Mutating a minibinder against a DUF488 domain protein

The surface that this binder covers, on a DUF488 domain-containing protein from Alphaproteobacteria, is made mostly of loops. They present aromatic rings, small hydroxyl-bearing side chains and exposed backbone, with lysines nearby. The binder is a helical protein of 64 residues.

Target sequence: MTKIFTIGFSGKKPEVFLEVLNAGRISCVWDIRLWRQSTYVPYYNGDNLAAVLGNRYEYHPDFSPSCDFLANYKDKKLAWSEFEQKYRELLNVRNPLQKCAVEKLNRICLLCTEKTADMCHRRLAAEYIASQIPDIEIVHL

Starting binder sequence: QTLEEQIEEAKALLREVIDAYAERDPETAYDAQFVLDLLENGDVDYYPMDMILSVLREQLAAAQ

The predicted pose of the binder on its target:
């Protein structure tokens, strides 16, 4: 049974974020954000996470939403259901697991911003992986 | 200015930054929206409000 995890950092202090990852024995954080830089909250910037996590951090933009519908969703010009449909279609077109060794998937953790997974592309990305690979368990941290 | 007053000012300025940058620099608008969501949920653990307010004022000035 392969386990994949998701995590959002909103509402977590940096030390809590790291404690949650360690408790889950996360093999690698897959950052799936379109934008990994914040002027206001730099701890979770991609370069800082890469420095802290070392080889247990990877950027996977093939799982990122595209700018047009992400911006429209955040501006409330798209409902969640429309974002969800567009994101699923995007993953089907990109086929991001085509070049991925299945053994690499065990205990990865998909990273995005949102506090909960229910209205976040990280849940949809995890469900996509589970649809492509047999015997996947999803754990939202 | 109290912390609570700073937070409310930061929320107002964040909404202005989001509006000013939404079309021309969606990454900046997304960054501002992320912080606005944090402040609205009470999650303010990483920066003093003085720094956030200073950055917001510079961004709004640059949007002129």
């Amino acid at each position: 049974m392969t386990k994949i995890f998701t995590i959002g950092f909103s509402g977590k202090k940096p030390e809590v974020f790291l404690e949650v990852l360690n408790a889950g024995r996360i093999s690698c954080v897959w950052d799936i954000r379109l934008w990994r830089q914040s002027t206001y909250v730099p701890y979770y910037n991609g370069d800082n996470l890469a420095a802290v996590l070392g080889n247990r951090y990877e950027y996977h933009p093939d799982f990122s939403p595209s700018c047009d519908f992400l911006a429209n969703y955040k501006d409330k010009k798209l409902a969640w259901s429309e974002f969800e449909q567009k994101y699923r279609e995007l993953l089907n077109v990109r086929n991001p697991l085509q070049k991925c060794a299945v053994e690499k998937l065990n205990r990865i953790c998909l990273l995005c911003t949102e506090k909960t997974a229910d209205m976040c592309h990280r849940r949809l990305a995890a469900e996509y992986i589970a649809s492509q690979i047999p015997d996947i368990e999803i754990v939202h941290l | 200015q109290t912390l609570e007053e700073q937070i409310e000012e930061a929320k107002a300025l964040l909404r202005e930054v989001i509006d000013a940058y939404a079309e021309r620099d969606p990454e900046t608008a997304y960054d501002a929206q992320f912080v606005l969501d944090l402040l609205e949920n009470g999650d303010v653990d990483y920066y003093p409000m003085d720094m956030i307010l200073s950055v917001l004022r510079e961004q709004l000035a640059a949007a002129q």

The binder's second helix lies across target Trp35, Ser38, Tyr40 and Ser10. The following loop approaches target Lys13 and Lys115, and the third helix returns past target Tyr40. All structures and outcomes here are computed, not measured, and real binding may differ. Each round compares a variant with the reference, the best design so far, which is initially the starting binder.

Round 1 tests Asp31Pro. According to the structural model, it greatly decreases binding. Asp31, in the binder's second helix, hydrogen-bonds to target Ser38 and the backbone of target Thr39, and rests against target Tyr40. The variant cannot be placed reliably. Proline lacks the carboxylate and can distort a helix, and either could explain the loss. Asp31 stays.

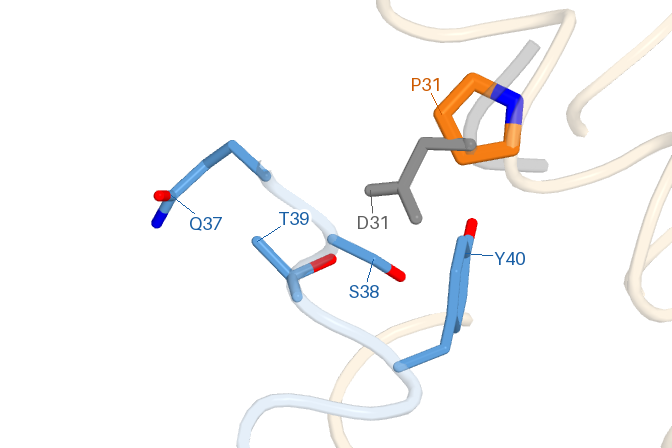
Asp31Pro, with the old side chain in gray, the new one in orange, and target Gln37, Ser38, Thr39 and Tyr40 in blue. Each close-up shows one of several predicted models, with close polar atoms joined by dashes; a bond that most other predictions lack is treated as absent in the text.

Round 2 tests Val35Trp + Gln59Leu, and the takeaway is that predicted binding deteriorates. Binder Val35, in the second helix, and Gln59, in the third, both touch target Tyr40, with Gln59 also forming a hydrogen bond to it. The variant's position is uncertain. Tryptophan may crowd the ring, and leucine cannot supply the hydrogen bond. Neither is kept.

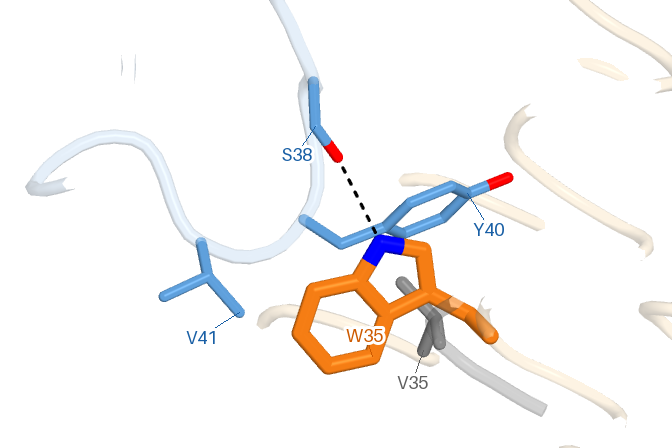
Val35Trp beside target Ser38, Tyr40 and Val41.

Round 3 tests Leu38Asp. Relative to the reference, it seems to favor complex formation in the model. The leucine, in the binder's second helix, simply rests against target Ser10. Aspartate hydrogen-bonds to that serine and to the backbone of target Gly11, suggesting that this polar loop is better matched by an acceptor than by a hydrocarbon. Binder Phe34 also trades target Phe9 for Glu114. The variant becomes the reference.

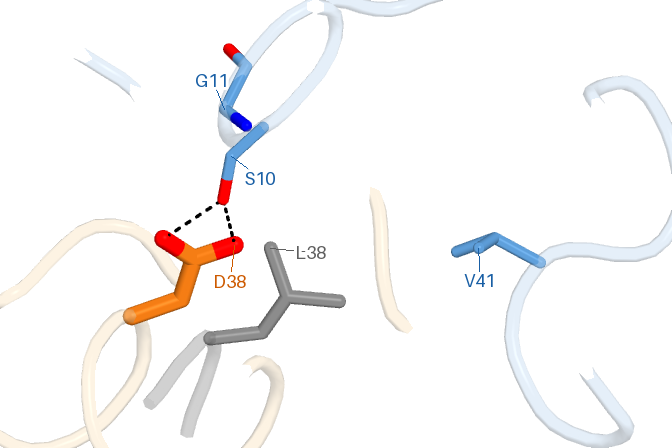
Leu38Asp beside target Ser10, Gly11 and Val41.

Round 4 sets Met51Arg against the reference, and the two are predicted to bind about equally. Methionine, in the binder's third helix, only grazes target Tyr40, whereas arginine donates a hydrogen bond to the backbone of target Thr39. The cost of ordering and desolvating a long charged side chain may offset that bond. The reference is unchanged.

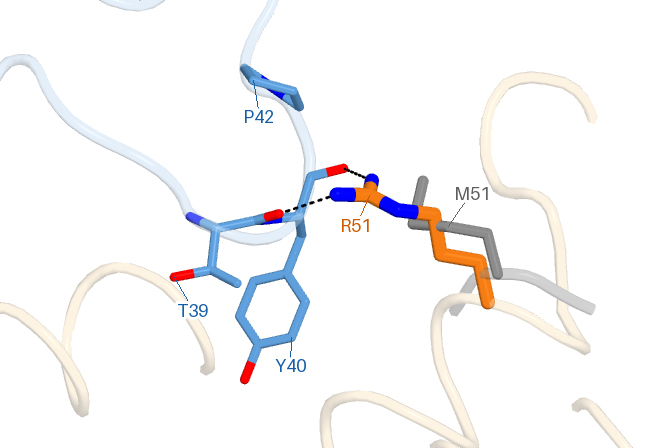
Met51Arg beside target Thr39, Tyr40 and Pro42.

Round 5 tests Tyr30Asp + Ile52Tyr. Modeling suggests that the pair loosens binding severely. Binder Tyr30, in the second helix, lies against target Trp35, Leu70 and Lys74, while binder Ile52, in the third, meets target Tyr40. No dependable arrangement emerges for the variant. Losing a broad ring at one site or adding bulk at the other could be responsible, and both mutations are dropped.

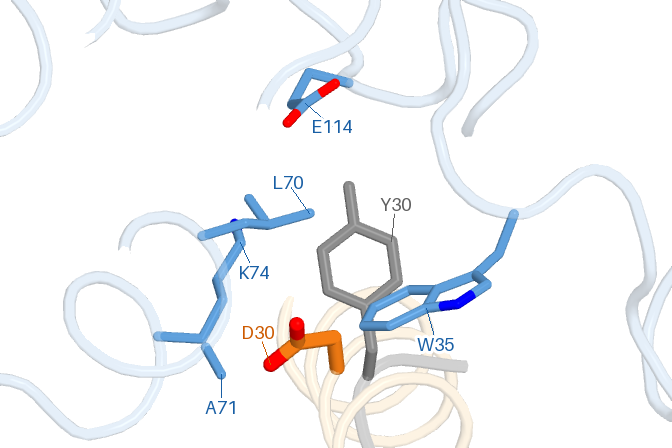
Tyr30Asp, laid onto the earlier design's pose, with target Trp35, Leu70, Ala71, Lys74 and Glu114.

Round 6 tests Asp43Lys + Tyr46Glu in the binder's loop. According to the model, the pair decreases binding. Asp43 forms a salt bridge with target Lys115, and lysine puts a like charge there instead. Binder Tyr46 leans on target Lys13 and Val41, whereas glutamate only skims target residues 11 to 13. Repulsion and lost packing are both plausible causes. The reference stands.

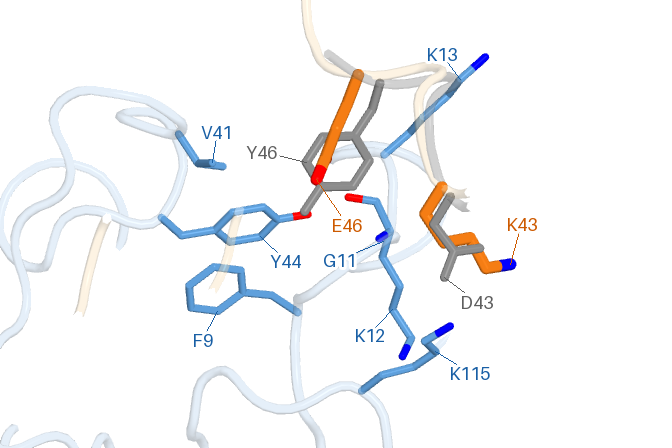
Tyr46Glu and Asp43Lys with target residues including Gly11, Lys12, Lys13, Val41 and Lys115.

Round 7 tests Glu27Asp + Leu56Glu, with the upshot that computed binding deteriorates. Binder position 27, in the second helix, still touches target Trp35, and position 56, in the third, still touches target Tyr40. Neighboring contacts shift, with binder Tyr30 leaving target Leu70. A carboxylate against the Tyr40 ring may be costly, but the contacts do not settle the cause. Neither mutation is retained.

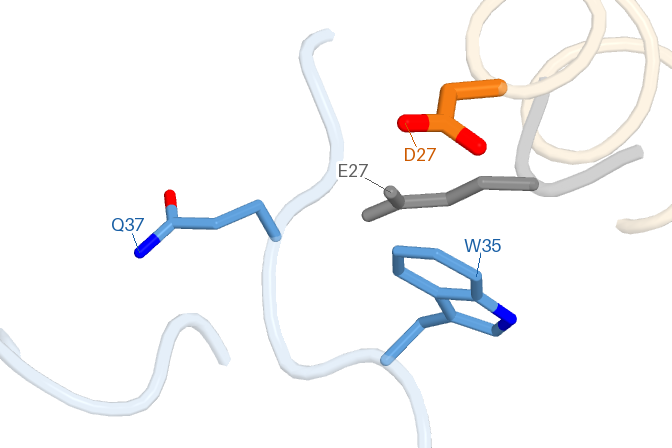
Glu27Asp beside target Trp35 and Gln37.

Round 8 tests Ala32Tyr. Relative to the reference, it is predicted to strongly disfavor complex formation. The alanine methyl group, on the binder's second helix, sits against target Tyr40, and with tyrosine the model finds no convincing placement. There is probably too little room for another ring. Ala32 stays.

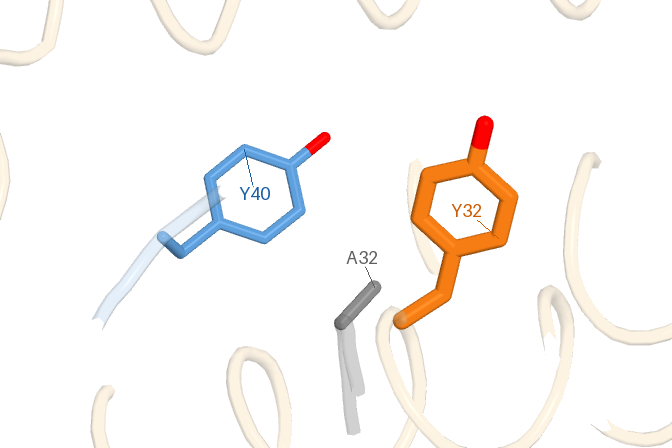
Ala32Tyr beside target Tyr40.

Round 9 compares Tyr30Phe + Asn41Asp with the reference, and the two are expected to bind much the same. Both mutations lie in the binder's second helix. Phenylalanine preserves the contacts with target Trp35, Leu70 and Lys74, which suggests that the ring matters more than the hydroxyl. Binder Asn41 has no lasting partner, and aspartate scarcely reaches target Lys115. The reference is retained.

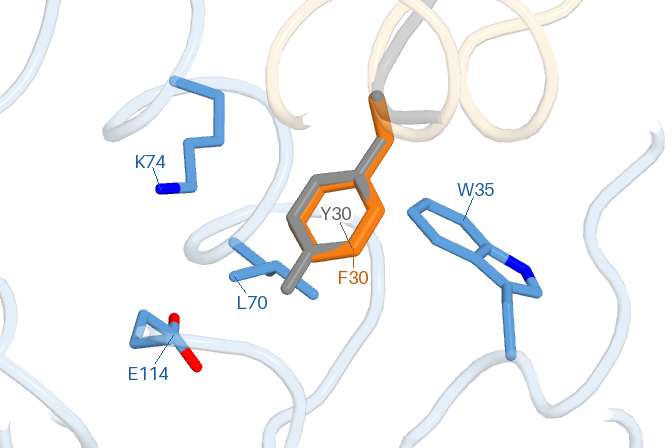
Tyr30Phe beside target Trp35, Leu70, Lys74 and Glu114.

Round 10 tests Asp31Thr + Asp45Glu. The modeled complex suggests that they loosen binding. Threonine still touches target Ser38 and Tyr40 but lacks aspartate's hydrogen bonds to target Ser38 and Thr39. Binder loop position 45 only brushes target Lys13 with either acid, so the missing bonds are the likelier cause, although this round does not isolate them. The pair is discarded.

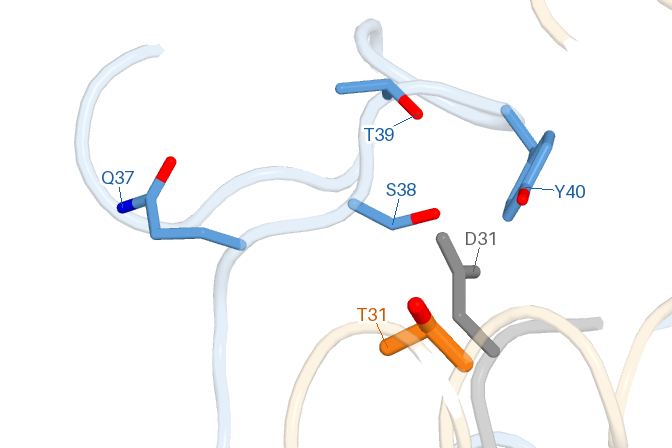
Asp31Thr beside target Gln37, Ser38, Thr39 and Tyr40.

Round 11 tests Gln33Arg + Leu56Ala. According to the structural model, they increase binding. Gln33, in the binder's second helix, has no stable contact, and arginine comes near the like charge of target Lys76. Alanine gives up most of leucine's contact with target Tyr40. Neither change readily explains a gain. The fit may adjust more widely: binder Leu14 meets target Tyr40, binder Tyr30 hydrogen-bonds to target Thr113, and binder Phe34 regains target Phe9, although other contacts lapse. Both mutations enter the reference.

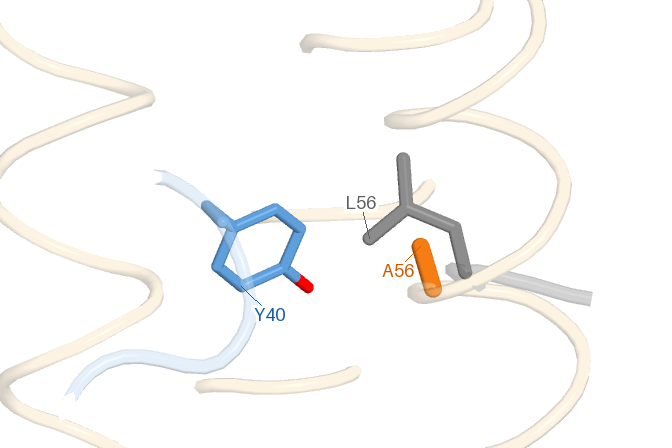
Leu56Ala beside target Tyr40.

Round 12 tests Asp31Met, and the result is that predicted binding deteriorates sharply. Methionine spreads over target Trp35, Gln37, Ser38 and Tyr40, but the hydrogen bonds to target Ser38 and Thr39 disappear. Since methionine suits a helix well, this points to the polar bonds, which broader packing apparently cannot replace. Asp31 stays.

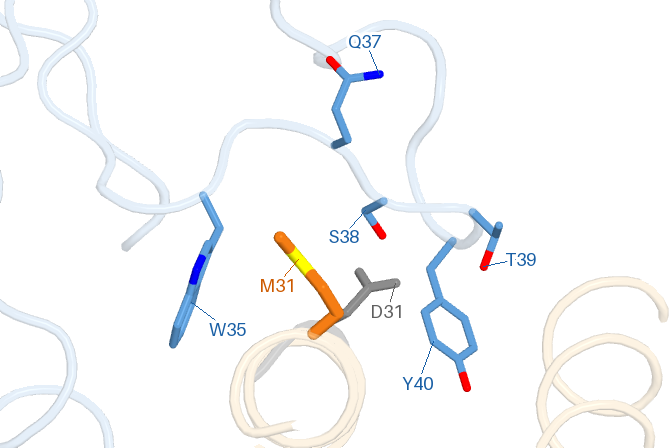
Asp31Met beside target Trp35, Gln37, Ser38, Thr39 and Tyr40.

Round 13 tests Tyr47Asn. Relative to the reference, it seems to leave modeled complex formation essentially unaffected. This binder loop position exchanges packing against target Val41 for a hydrogen bond to the backbone of target Tyr40. Binder Arg33 also engages target Lys74 and Asp75, while binder Met51 leaves target Tyr40. Gains and losses may balance, and the mutation is not adopted.

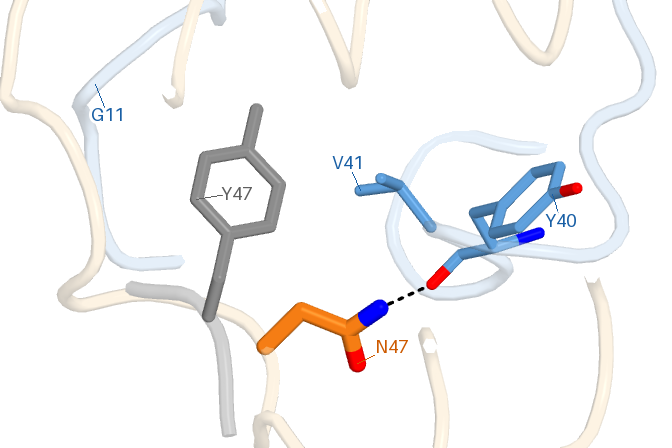
Tyr47Asn beside target Gly11, Tyr40 and Val41.

Round 14 sets Phe34Leu against the reference, and their predicted binding is about the same. From the binder's second helix, phenylalanine touches target Phe9, Ser38, Val41 and Thr113. Leucine keeps only Thr113, while binder Gln59 gains packing against target Tyr40. A residue with many neighbors can thus be replaceable, at least by another hydrophobic one. The reference keeps Phe34.

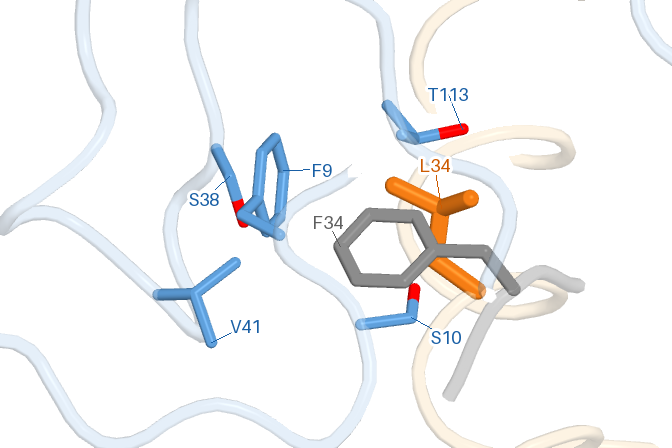
Phe34Leu beside target Phe9, Ser10, Ser38, Val41 and Thr113.

Round 15 tests Leu14Phe + Asp43Lys. The modeled complex suggests much looser binding. Position 14, in the binder's first helix, touches target Tyr40 with either side chain. Lysine again replaces the salt bridge to target Lys115 with a close like charge. Repulsion would fit both this round and round 6, but Asp43Lys is not alone in either, and phenylalanine's bulk may contribute. Both are set aside.

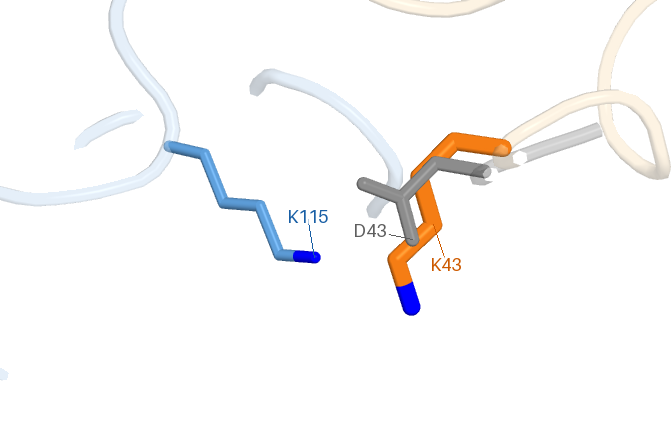
Asp43Lys beside target Lys115.

Round 16 tests Glu23Ala + Pro26Ala. According to the model, binding is largely unaffected. Removing Glu23 from the binder's first helix costs a salt bridge with target Lys77. In the second helix, alanine keeps proline's contact with target Trp35 but not with target Cys67. These lost interactions appear to contribute little. The reference is unchanged.

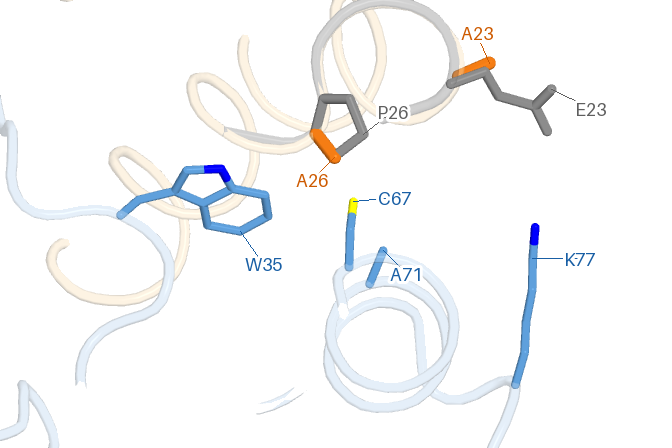
Pro26Ala and Glu23Ala with target Trp35, Cys67, Ala71 and Lys77.

Round 17 tests Asp37Glu, and the takeaway is that predicted binding improves. Neither acid, on the binder's second helix, makes a persistent target contact. One turn away, however, binder Arg33 now lies against target Lys74, hydrogen-bonds to its backbone and forms a salt bridge with target Asp75. Glutamate may help orient the arginine, though similar contacts bring no net gain in round 13. The variant becomes the reference.

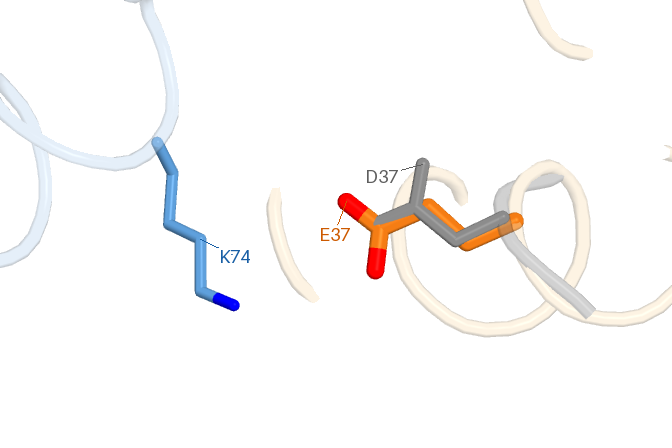
Asp37Glu with target Lys74.

Round 18 tests Ala22Val + Asp31Thr. Relative to the reference, the pair is expected to disfavor complex formation heavily. Valine, in the binder's first helix, makes fuller contact with target Asp75 than alanine does. Threonine keeps only its packing against target Ser38, losing the hydrogen bonds and the contact with target Tyr40. This agrees with the other replacements of binder Asp31, although valine may add a penalty. Neither is kept.

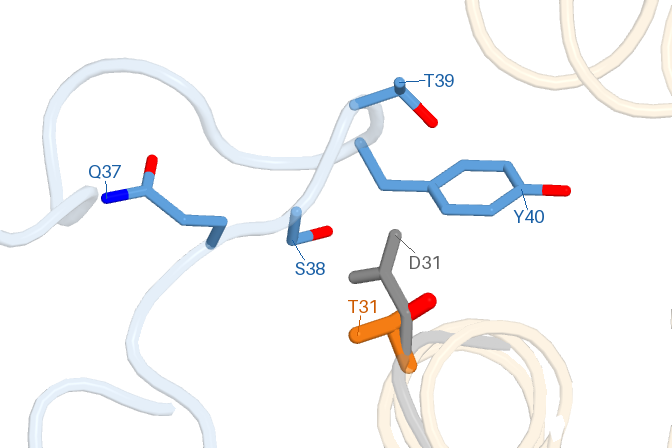
Asp31Thr with target Gln37, Ser38, Thr39 and Tyr40.

Round 19 sets Tyr47Leu + Met51Arg against the reference, and the variant is predicted to bind far more tightly. Leucine retains little of tyrosine's contact with target Val41. Where methionine touches target Tyr40, arginine hydrogen-bonds to the backbone of target Thr39 and lies along target Pro42. Binder Ala32, Asp38 and Asp43 also regain contacts with target Tyr40, Ser10 and Gly11, respectively. Met51Arg alone is neutral in round 4, so the gain may come from leucine, from the pairing, or from the changed background. Both are carried forward.

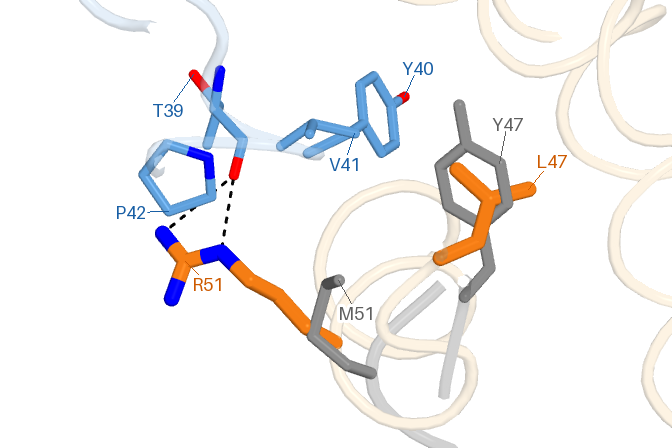
Met51Arg and Tyr47Leu with target Thr39, Tyr40, Val41 and Pro42.

The best design overall carries Gln33Arg + Asp37Glu + Leu38Asp + Tyr47Leu + Met51Arg + Leu56Ala. Its interface is modeled with confidence, and its predicted binding is far better than that of the starting binder.

Final binder sequence: QTLEEQIEEAKALLREVIDAYAERDPETAYDARFVLEDLENGDVDYLPMDRILSVAREQLAAAQ

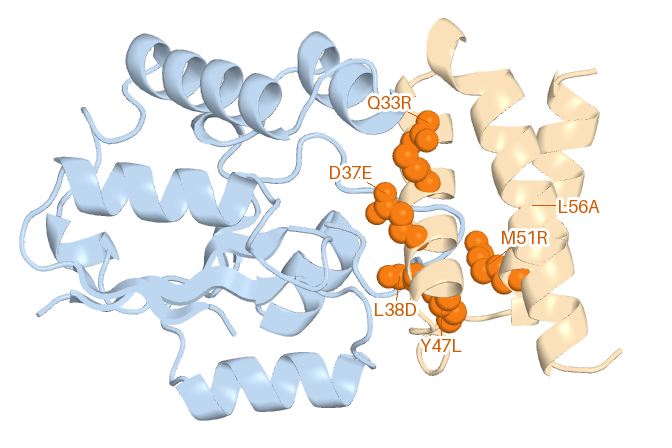
The final complex, with the target in pale blue, the binder in pale orange, and side chains that differ from the start as orange spheres.

The predictions favor a binder that meets this target's loops with polar partners. The clearest preference is aspartate at binder position 31, bonded to target Ser38 and the Thr39 backbone. Aspartate also suits position 38, beside target Ser10, and probably position 43, opposite target Lys115. Arginine at 33, with glutamate at 37, reaches target Lys74 and Asp75, while arginine at 51, with leucine at 47, reaches target Thr39 and Pro42.

For packing, the predictions favor an aromatic ring at binder position 30, against target Trp35, and accept phenylalanine or leucine at 34. Target Tyr40 is best surrounded by the small or aliphatic side chains of binder Leu14, Ala32, Val35, Ile52 and Val55, with Gln59 supplying a hydrogen bond. What they disfavor is replacing Asp31 or crowding target Tyr40 with larger rings and, on the evidence of paired mutations only, a positive charge at binder position 43 or an acid at 30, 46 or 56.